# Interface swaps in a minibinder against a Sphingobium nucleotidyl transferase domain protein

The target was a polymerase nucleotidyl transferase domain-containing protein from Sphingobium.

Target sequence: MKSEFEKAFSEAESRSFPPFLPTAQESTPFNSTPYVTNIAAIKAGAALADRAELMERFVETVEGLPDIAIRPVFALLGGSAIGPKIDPNDLDCVVFYEAIEGFNAGAIPDFQKLSRLRRIDLRLIPWDTDPILAAKALSYFSTLYVKNRNELNIVRGLVIVDVRQ

Starting binder sequence: DDELSDEELEELIDSLLPRVKTLLNEYSEYKKNEEEYKESGLDEEFISYFKRRMKILSSIVKDLNEAYPDNEEVQELAEFAKEVKDAI

Predicted structure:
């Protein structure tokens, strides 16, 4: 299963993250958007290497979340950074999380604002409270991130990053 | 060009300062027990953890200082963060 995600991600990245890989006879969860990678592959430069500066900022953002008592589980990445654009300005991401002891939702707005200063347009969604909420949020952001209000003919991809270590 | 008001900037400083202070306090507690951790073989893991967290905080503070180089409170935060980073 992990090997299938890795193979599909590598091929998808080389093709600018299409909705489905064109080499597959049938679509599956493994060969279609969102394509799955993990934070270790990003840190090693094996995934999203064309976005190295944004990925460094993303990794630092995710690794800072424990400071506000948030355990990140996975992230959905989207927008122009996940696609063929040569020099995207920022990264759109939503991190699905578990709250740990000491969690105060009041800390989220300032954390998100600091992240935005560093080009990471961060949203934070609880993963462990309501599976319908989590499913709806994932679907909503998937739709939102592929939408291009200014460039209707450009296909934008989606990536899931497993950020559990 | 999304320039922060002075109030918004103060809120960000107030959110960062406790994170730096907490890290310094955790490091100080580690040092009180350092010999025990060395005997357990855990000291390298703790030092790596402190250095990684402080690197992240220092990078955030550096970016804030570059965006607001004339703000005295940001300058003070940057000086404090550098002192903590150097101590670890």
């Amino acid at each position: 299963m992990k090997s299938e995600f890795e193979k599909a991600f590598s091929e998808a990245e080389s093709r600018s993250f299409p909705p489905f890989l064109p080499t597959a006879q049938e679509s599956t969860p493994f060969n279609s958007t969102p394509y799955v990678t993990n934070i270790a592959a990003i840190k090693a430069g094996a995934a999203l290497a064309d976005r190295a500066e944004l990925m460094e900022r993303f990794v630092e953002t995710v690794e800072g979340l424990p400071d506000i008592a948030i355990r990140p589980v996975f992230a959905l990445l989207g927008g122009s950074a996940i696609g063929p654009k040569i020099d995207p300005n920022d990264l759109d991401c939503v991190v699905f999380y578990e709250a740990i002891e000491g969690f105060n939702a009041g800390a989220i707005p300032d954390f998100q604002k600091l992240s935005r200063l560093r080009r990471i347009d961060l949203r934070l969604i609880p993963w462990d409270t309501d599976p319908i909420l989590a499913a709806k949020a994932l679907s909503y952001f998937s739709t939102l991130y592929v939408k291009n209000r200014n460039e209707l003919n450009i296909v934008r991809g989606l990536v899931i990053v497993d950020v559990r270590q | 060009d999304d320039e922060l008001s002075d109030e918004e900037l103060e809120e960000l400083i107030d959110s960062l300062l406790p994170r730096v202070k907490t890290l310094l306090n955790e490091y100080s507690e580690y040092k009180k027990n350092e010999e025990e951790y060395k005997e357990s073989g855990l000291d390298e893991e703790f030092i790596s953890y402190f250095k990684r967290r402080m690197k992240i905080l220092s990078s955030i503070v550096k970016d804030l200082n570059e965006a607001y180089p004339d703000n005295e409170e940001v300058q003070e935060l940057a000086e404090f963060a550098k002192e903590v980073k150097d101590a670890i």

Every structure and binding outcome below was predicted by computation, and none was measured.

## Mutant 1: E11P/L16F/R19K/I60S

Introduced into the starting binder, E11P/L16F/R19K/I60S gave a severely compromised predicted affinity. In the binder's first helix, E11 had sat near the like charge of target D110, L16 had rested on target L114, and R19 had lain against target F111 while forming a salt bridge with target D67. I60, in the second helix, had touched target R118.

The mutant could not be placed reliably on the target. A helix-distorting proline and disturbed packing were both plausible causes, but no single swap could be blamed. The starting design remained the incumbent, the best design so far.

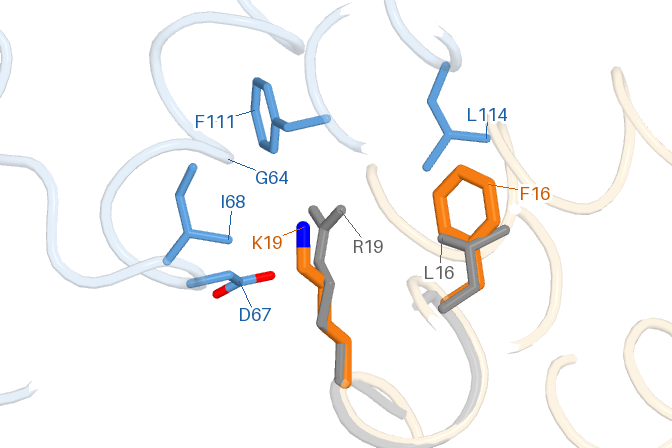
R19K and L16F laid onto the earlier design's pose, with old side chains in gray, new ones in orange and target G64, D67, I68, F111 and L114 in blue. In every panel, a dashed line is a polar contact in that particular model; the text counts only contacts that most of the models share.

## Mutant 2: D2E

Mutant D2E, modelled against the target, showed essentially no change in affinity. Neither aspartate nor glutamate made a lasting target contact from this position in the binder's N-terminal loop, so the extra reach apparently offered nothing. The swap was not retained.

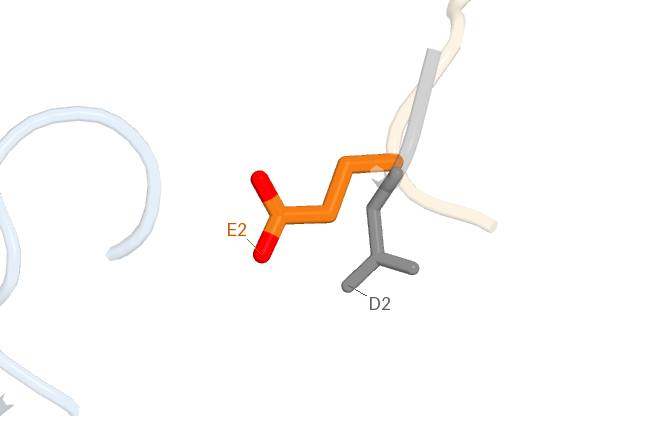
D2E, with no target residue near enough to be drawn.

## Mutant 3: R53M/A67P

Predicted binding deteriorated sharply after R53M/A67P. In the binder's second helix, R53 had formed a salt bridge with target D67, and A67 had only grazed target L117. No dependable binding mode emerged for the mutant. Methionine could not supply the positive charge, and proline may have disrupted the helix, but the two effects were not separated. Both swaps were discarded.

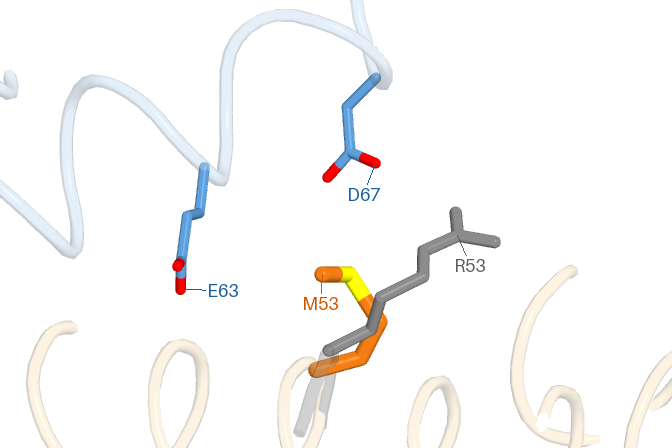
R53M laid onto the earlier design's pose, beside target E63 and D67.

## Mutant 4: S59E

Carrying S59E, the binder was predicted to be far weaker than the incumbent. S59, in the second helix, had made a hydrogen bond to target R118, whereas the mutant's position on the target was uncertain. Glutamate might in principle have paired with that arginine, but target E60 also lay nearby, and repulsion between the two acids was a possible reason for the loss. Serine was kept.

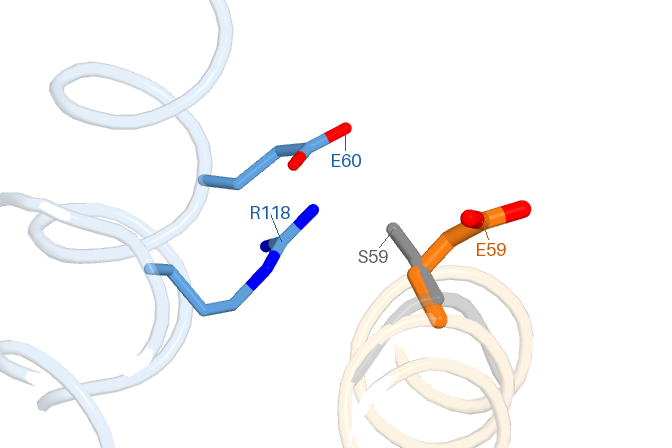
S59E with target E60 and R118.

## Mutant 5: S15Q/R19K

Next to the incumbent, the S15Q/R19K mutant was computed to bind much worse. Along the first helix, S15 had fitted against target D110, and R19 had engaged target D67 and F111. The new complex was too uncertain for contacts to be assigned. Glutamine may have crowded a site suited to a small residue, or lysine, though still positive, may have been a poor substitute for the flat guanidinium group of arginine. Neither swap was adopted.

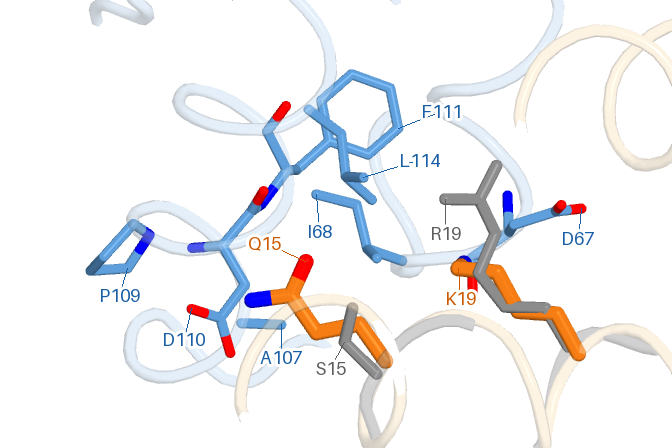
R19K and S15Q laid onto the earlier design's pose, near target residues including D67, D110, F111 and L114.

## Mutant 6: D63E

Introduced alone, D63E left predicted affinity heavily compromised. Binder D63, in the second helix, had formed salt bridges with target R57 and R118, and the mutant lacked a well-defined placement. Because the charge was unchanged, the result pointed to geometry: an extra methylene probably moved the carboxylate away from where it could serve both arginines. Aspartate stayed.

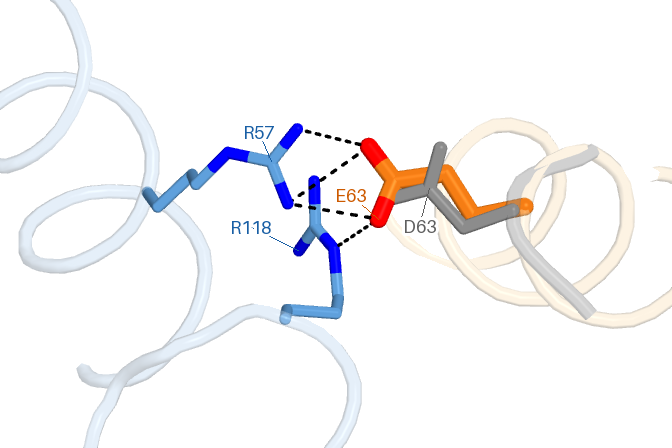
D63E with target R57 and R118.

## Mutant 7: L4Y

Mutant L4Y, assessed against the target, showed a gain in predicted affinity. L4, in the binder's N-terminal loop, had made no consistent target contact. Tyrosine lay against target K113 and formed a hydrogen bond to its backbone, while binder I60 gained a contact with target L114.

With a ring for packing and a hydroxyl for hydrogen bonding, tyrosine appeared to draw the loop into the interface. The L4Y mutant became the incumbent.

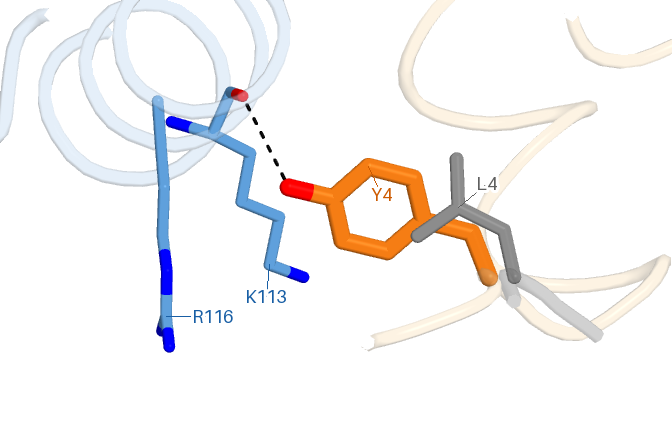
L4Y with target K113 and R116.

## Mutant 8: L12V

Modelled binding of the target deteriorated greatly after L12V. From the first helix, L12 had nestled against target D110, K113 and L114, but no reliable complex was obtained with valine. This shorter, beta-branched side chain may have left the site underfilled, and it is also less favorable in a helix. Hydrophobic character alone seemed insufficient, and leucine was retained.

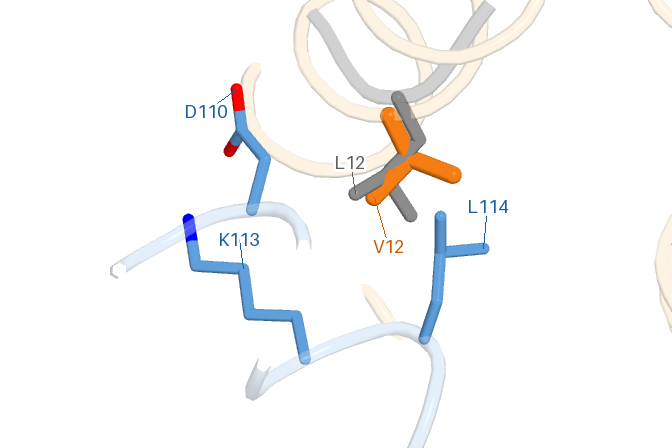
L12V with target D110, K113 and L114.

## Mutant 9: I60S

With I60S, the binder was expected to be much weaker than the incumbent. Binder I60 had been in contact with target L114 and R118, and the serine mutant had no clear binding mode. A small polar residue probably could not cover the leucine and the aliphatic stem of the arginine. The swap was rejected, and it showed that one component of mutant 1 could be damaging on its own.

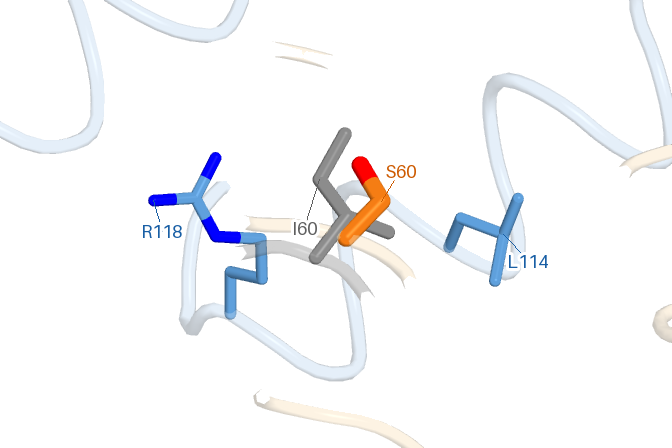
I60S with target L114 and R118.

## Mutant 10: Y4F/S15A/S40L/I60A

Compared with the incumbent, Y4F/S15A/S40L/I60A bound far worse in the prediction. Binder Y4 had hydrogen-bonded to the backbone of target K113, S15 had touched target D110, and I60 had covered target L114 and R118. Binder S40 had no regular partner on the target.

The mutant's contacts could not be established. Phenylalanine lacked the hydroxyl of Y4, and alanine removed bulk at position 60 much as serine had. Either could have mattered, although neither was isolated. All four swaps were dropped.

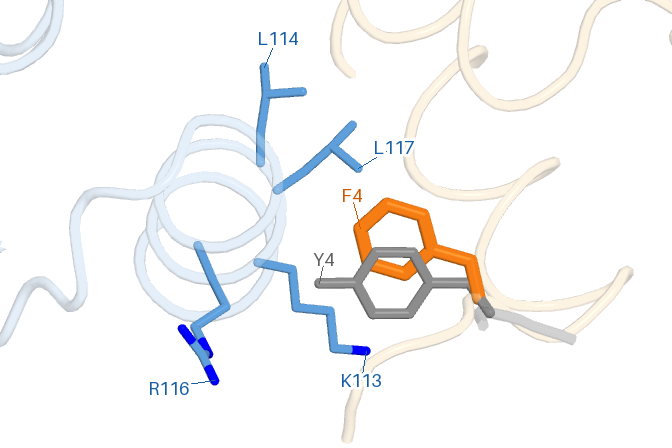
Y4F with target K113, L114, R116 and L117.

## Mutant 11: L16M/I56R/L57N/D63E

Introduced together, L16M/I56R/L57N/D63E gave a greatly reduced computed affinity. Binder L16 had met target L114, I56 had leaned on target E60, L57 had brushed target D67, and D63 had bridged target R57 and R118. The mutant could not be positioned with confidence. D63E had already been harmful alone, so the result said little about the other three swaps. The incumbent stood.

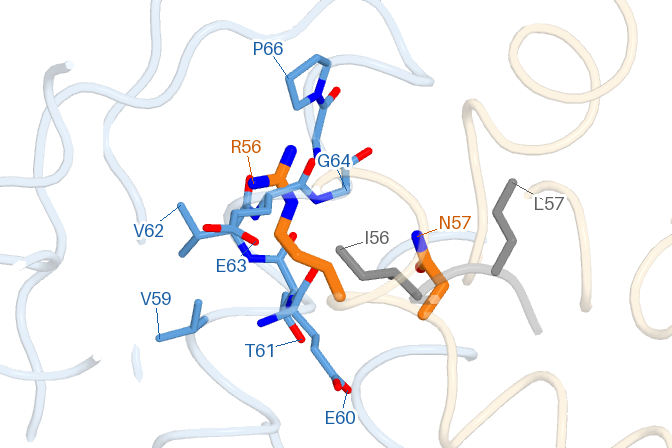
I56R and L57N laid onto the earlier design's pose, beside the target stretch from V59 to P66.

## Mutant 12: L12W/S15R/I56V/D63E

Mutant L12W/S15R/I56V/D63E, modelled against the target, showed a large loss in affinity. Binder L12 and S15 had both adjoined target D110, with L12 also reaching target K113 and L114. Binder I56 had contacted target E60, and D63 the two target arginines.

No trustworthy arrangement of the complex was found. Tryptophan and arginine may have overcrowded neighboring turns of the first helix, but the presence of D63E again prevented attribution. None of the swaps was kept.

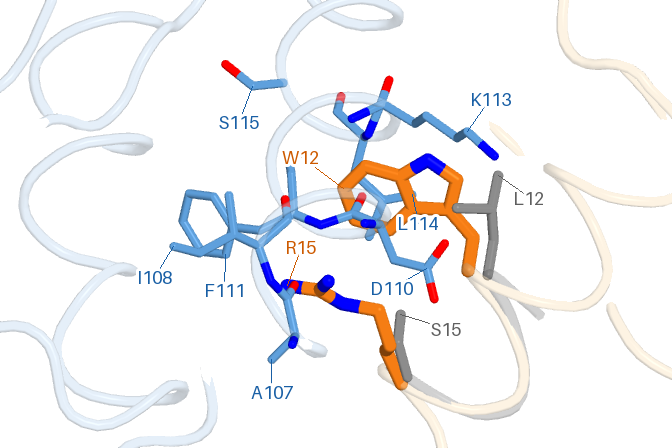
L12W and S15R laid onto the earlier design's pose, near target residues including D110, F111, K113 and L114.

## Mutant 13: E8P/R19K

Predicted binding fell steeply after E8P/R19K. Both positions had supplied salt bridges from the first helix, E8 to target K113 and R19 to target D67, and the mutant's placement was unresolved. Proline removed the acid and may have distorted the helix. R19K had now appeared in three large losses, but always with other swaps, so it remained only a suspect. The incumbent was unchanged.

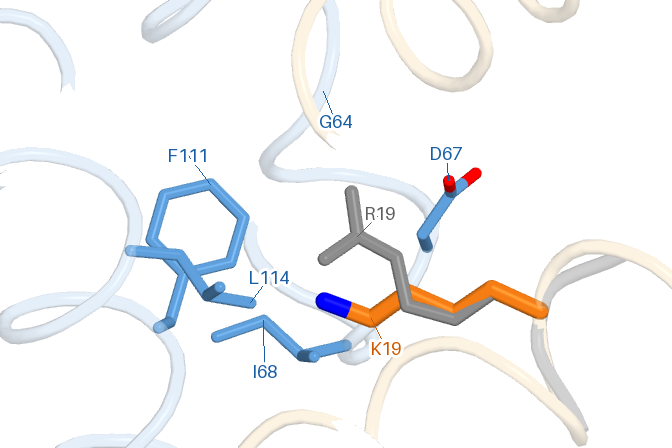
R19K laid onto the earlier design's pose, with target G64, D67, I68, F111 and L114.

## Mutant 14: S59N/L64F

Carrying S59N/L64F, the binder was predicted to be stronger than the incumbent. In the second helix, position 59 exchanged a hydrogen bond to target R118 for one to target E60. Binder F64 preserved the contact that leucine had made with target L117, and binder Y4 now reached that residue too.

The neutral amide of asparagine could donate a hydrogen bond to the acid that may have repelled glutamate in mutant 4, while phenylalanine offered a broader nonpolar surface. Their contributions were not separated, and both swaps joined L4Y in the new incumbent.

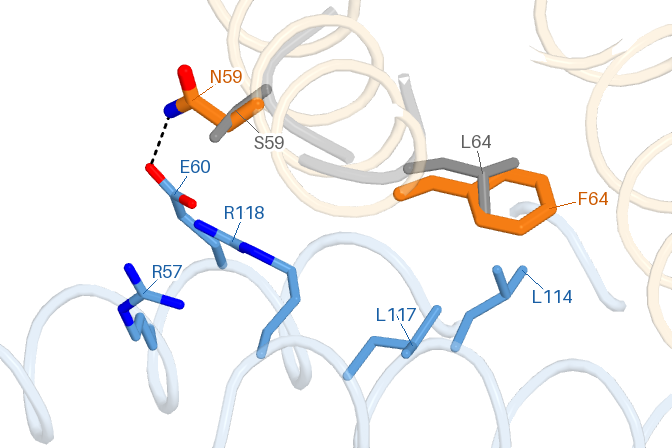
S59N and L64F with target R57, E60, L114, L117 and R118.

## Mutant 15: L57K

Next to the incumbent, the L57K mutant was predicted to bind far worse. Binder L57, in the second helix, had made only glancing contact with target D67, whereas lysine formed a salt bridge with it. The contacts therefore did not explain the loss. Leucine may have supported the binder's own fold, or another positive charge may have been unfavorable where binder R19 and R53 already engaged the same acid. The swap was discarded.

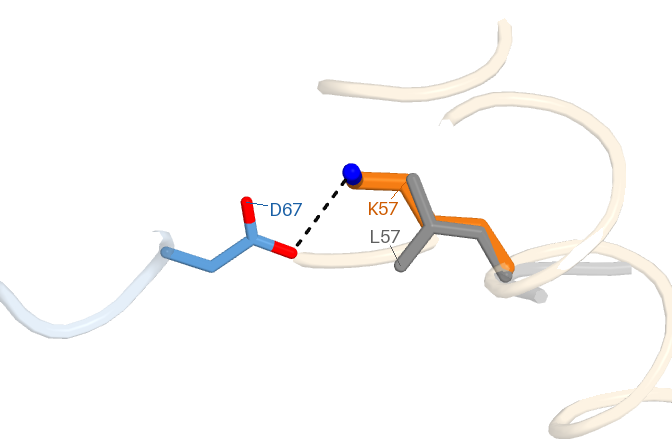
L57K with target D67.

## Mutant 16: R19Y

Introduced into the incumbent, R19Y severely compromised the modelled affinity. Binder R19 had combined a salt bridge to target D67 with packing against that residue and target F111. The mutant yielded no convincing complex. A tyrosine ring might have suited F111, but it could not replace the charge, which suggested that the salt bridge mattered. Arginine was retained.

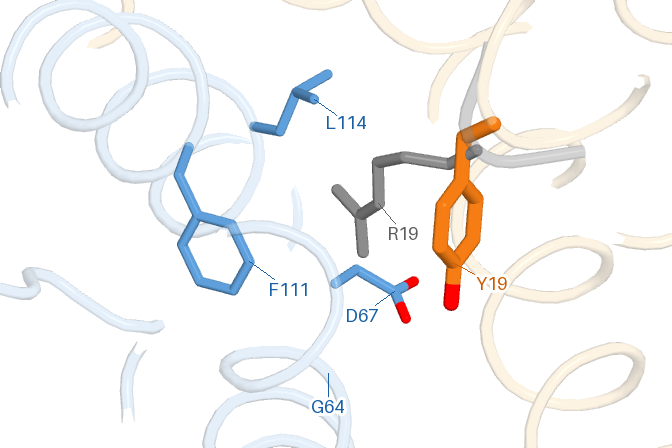
R19Y laid onto the earlier design's pose, with target G64, D67, F111 and L114.

## Mutant 17: D2E/L9V/E11S/A67H

Mutant D2E/L9V/E11S/A67H, assessed against the target, showed a gain in predicted affinity. In the first helix, E11S replaced a like-charge encounter with target D110 by a hydrogen bond to it. In the second, H67 rested on target L117, which alanine had scarcely reached, and binder F64 gained a contact with target L114.

By this stage, binder D2 already lay against target R116 in a salt bridge, and E2 did the same. Binder position 9 had no persistent target contact before or after. Relief of repulsion and fuller packing were thus the likeliest explanations, though no swap could be credited individually. All four were carried forward.

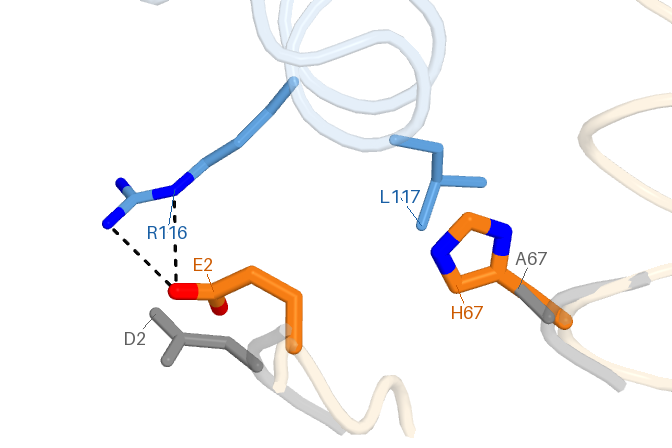
D2E and A67H with target R116 and L117.

## Final design: D2E/L4Y/L9V/E11S/S59N/L64F/A67H

Mutant 17 was the best design overall. It was predicted to bind far better than the starting binder, and its interface was modelled with confidence.

Final binder sequence: DEEYSDEEVESLIDSLLPRVKTLLNEYSEYKKNEEEYKESGLDEEFISYFKRRMKILSNIVKDFNEHYPDNEEVQELAEFAKEVKDAI

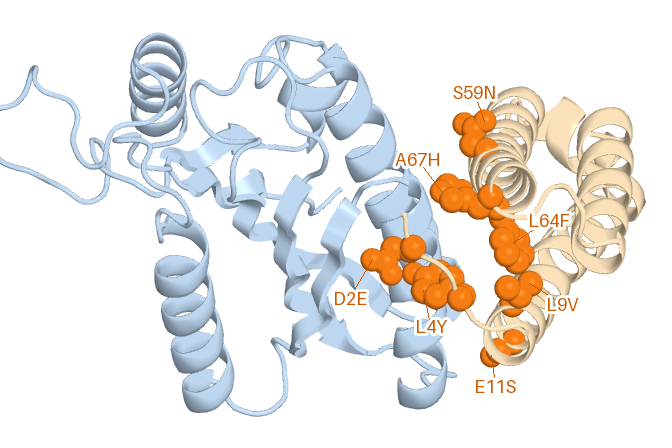
The whole final complex, with the target in pale blue, the binder in pale orange and side chains that differ from the start as orange spheres.

## What the predictions favored against this target

The predictions favored full nonpolar coverage of target L114 and L117. Binder L12, L16, I60 and F64 gathered around the former, and Y4, F64 and H67 around the latter. Single swaps supported leucine over valine at position 12, isoleucine over serine at 60, and tyrosine over leucine at 4, where it also hydrogen-bonded to the target backbone.

Around this patch, the favored binder matched the target's charges. Its R19 and R53 paired with target D67, its short D63 with target R57 and R118, its E8 with target K113, and its E2 with target R116. Among these, R19 and D63 had the most direct support. Neutral hydrogen-bonding residues, S11 and N59, faced target D110 and E60, with binder S15 and I56 packed alongside, although those preferences rested on combined swaps.

The predictions disfavored smaller side chains at binder positions 12 and 60, glutamate at 59 or 63, tyrosine at 19, and lysine at 57 despite its added salt bridge. Helical prolines and R19K appeared only in combinations, all of which fared much worse. Overall, the models favored side chains that matched this surface in length and shape as well as in charge and polarity.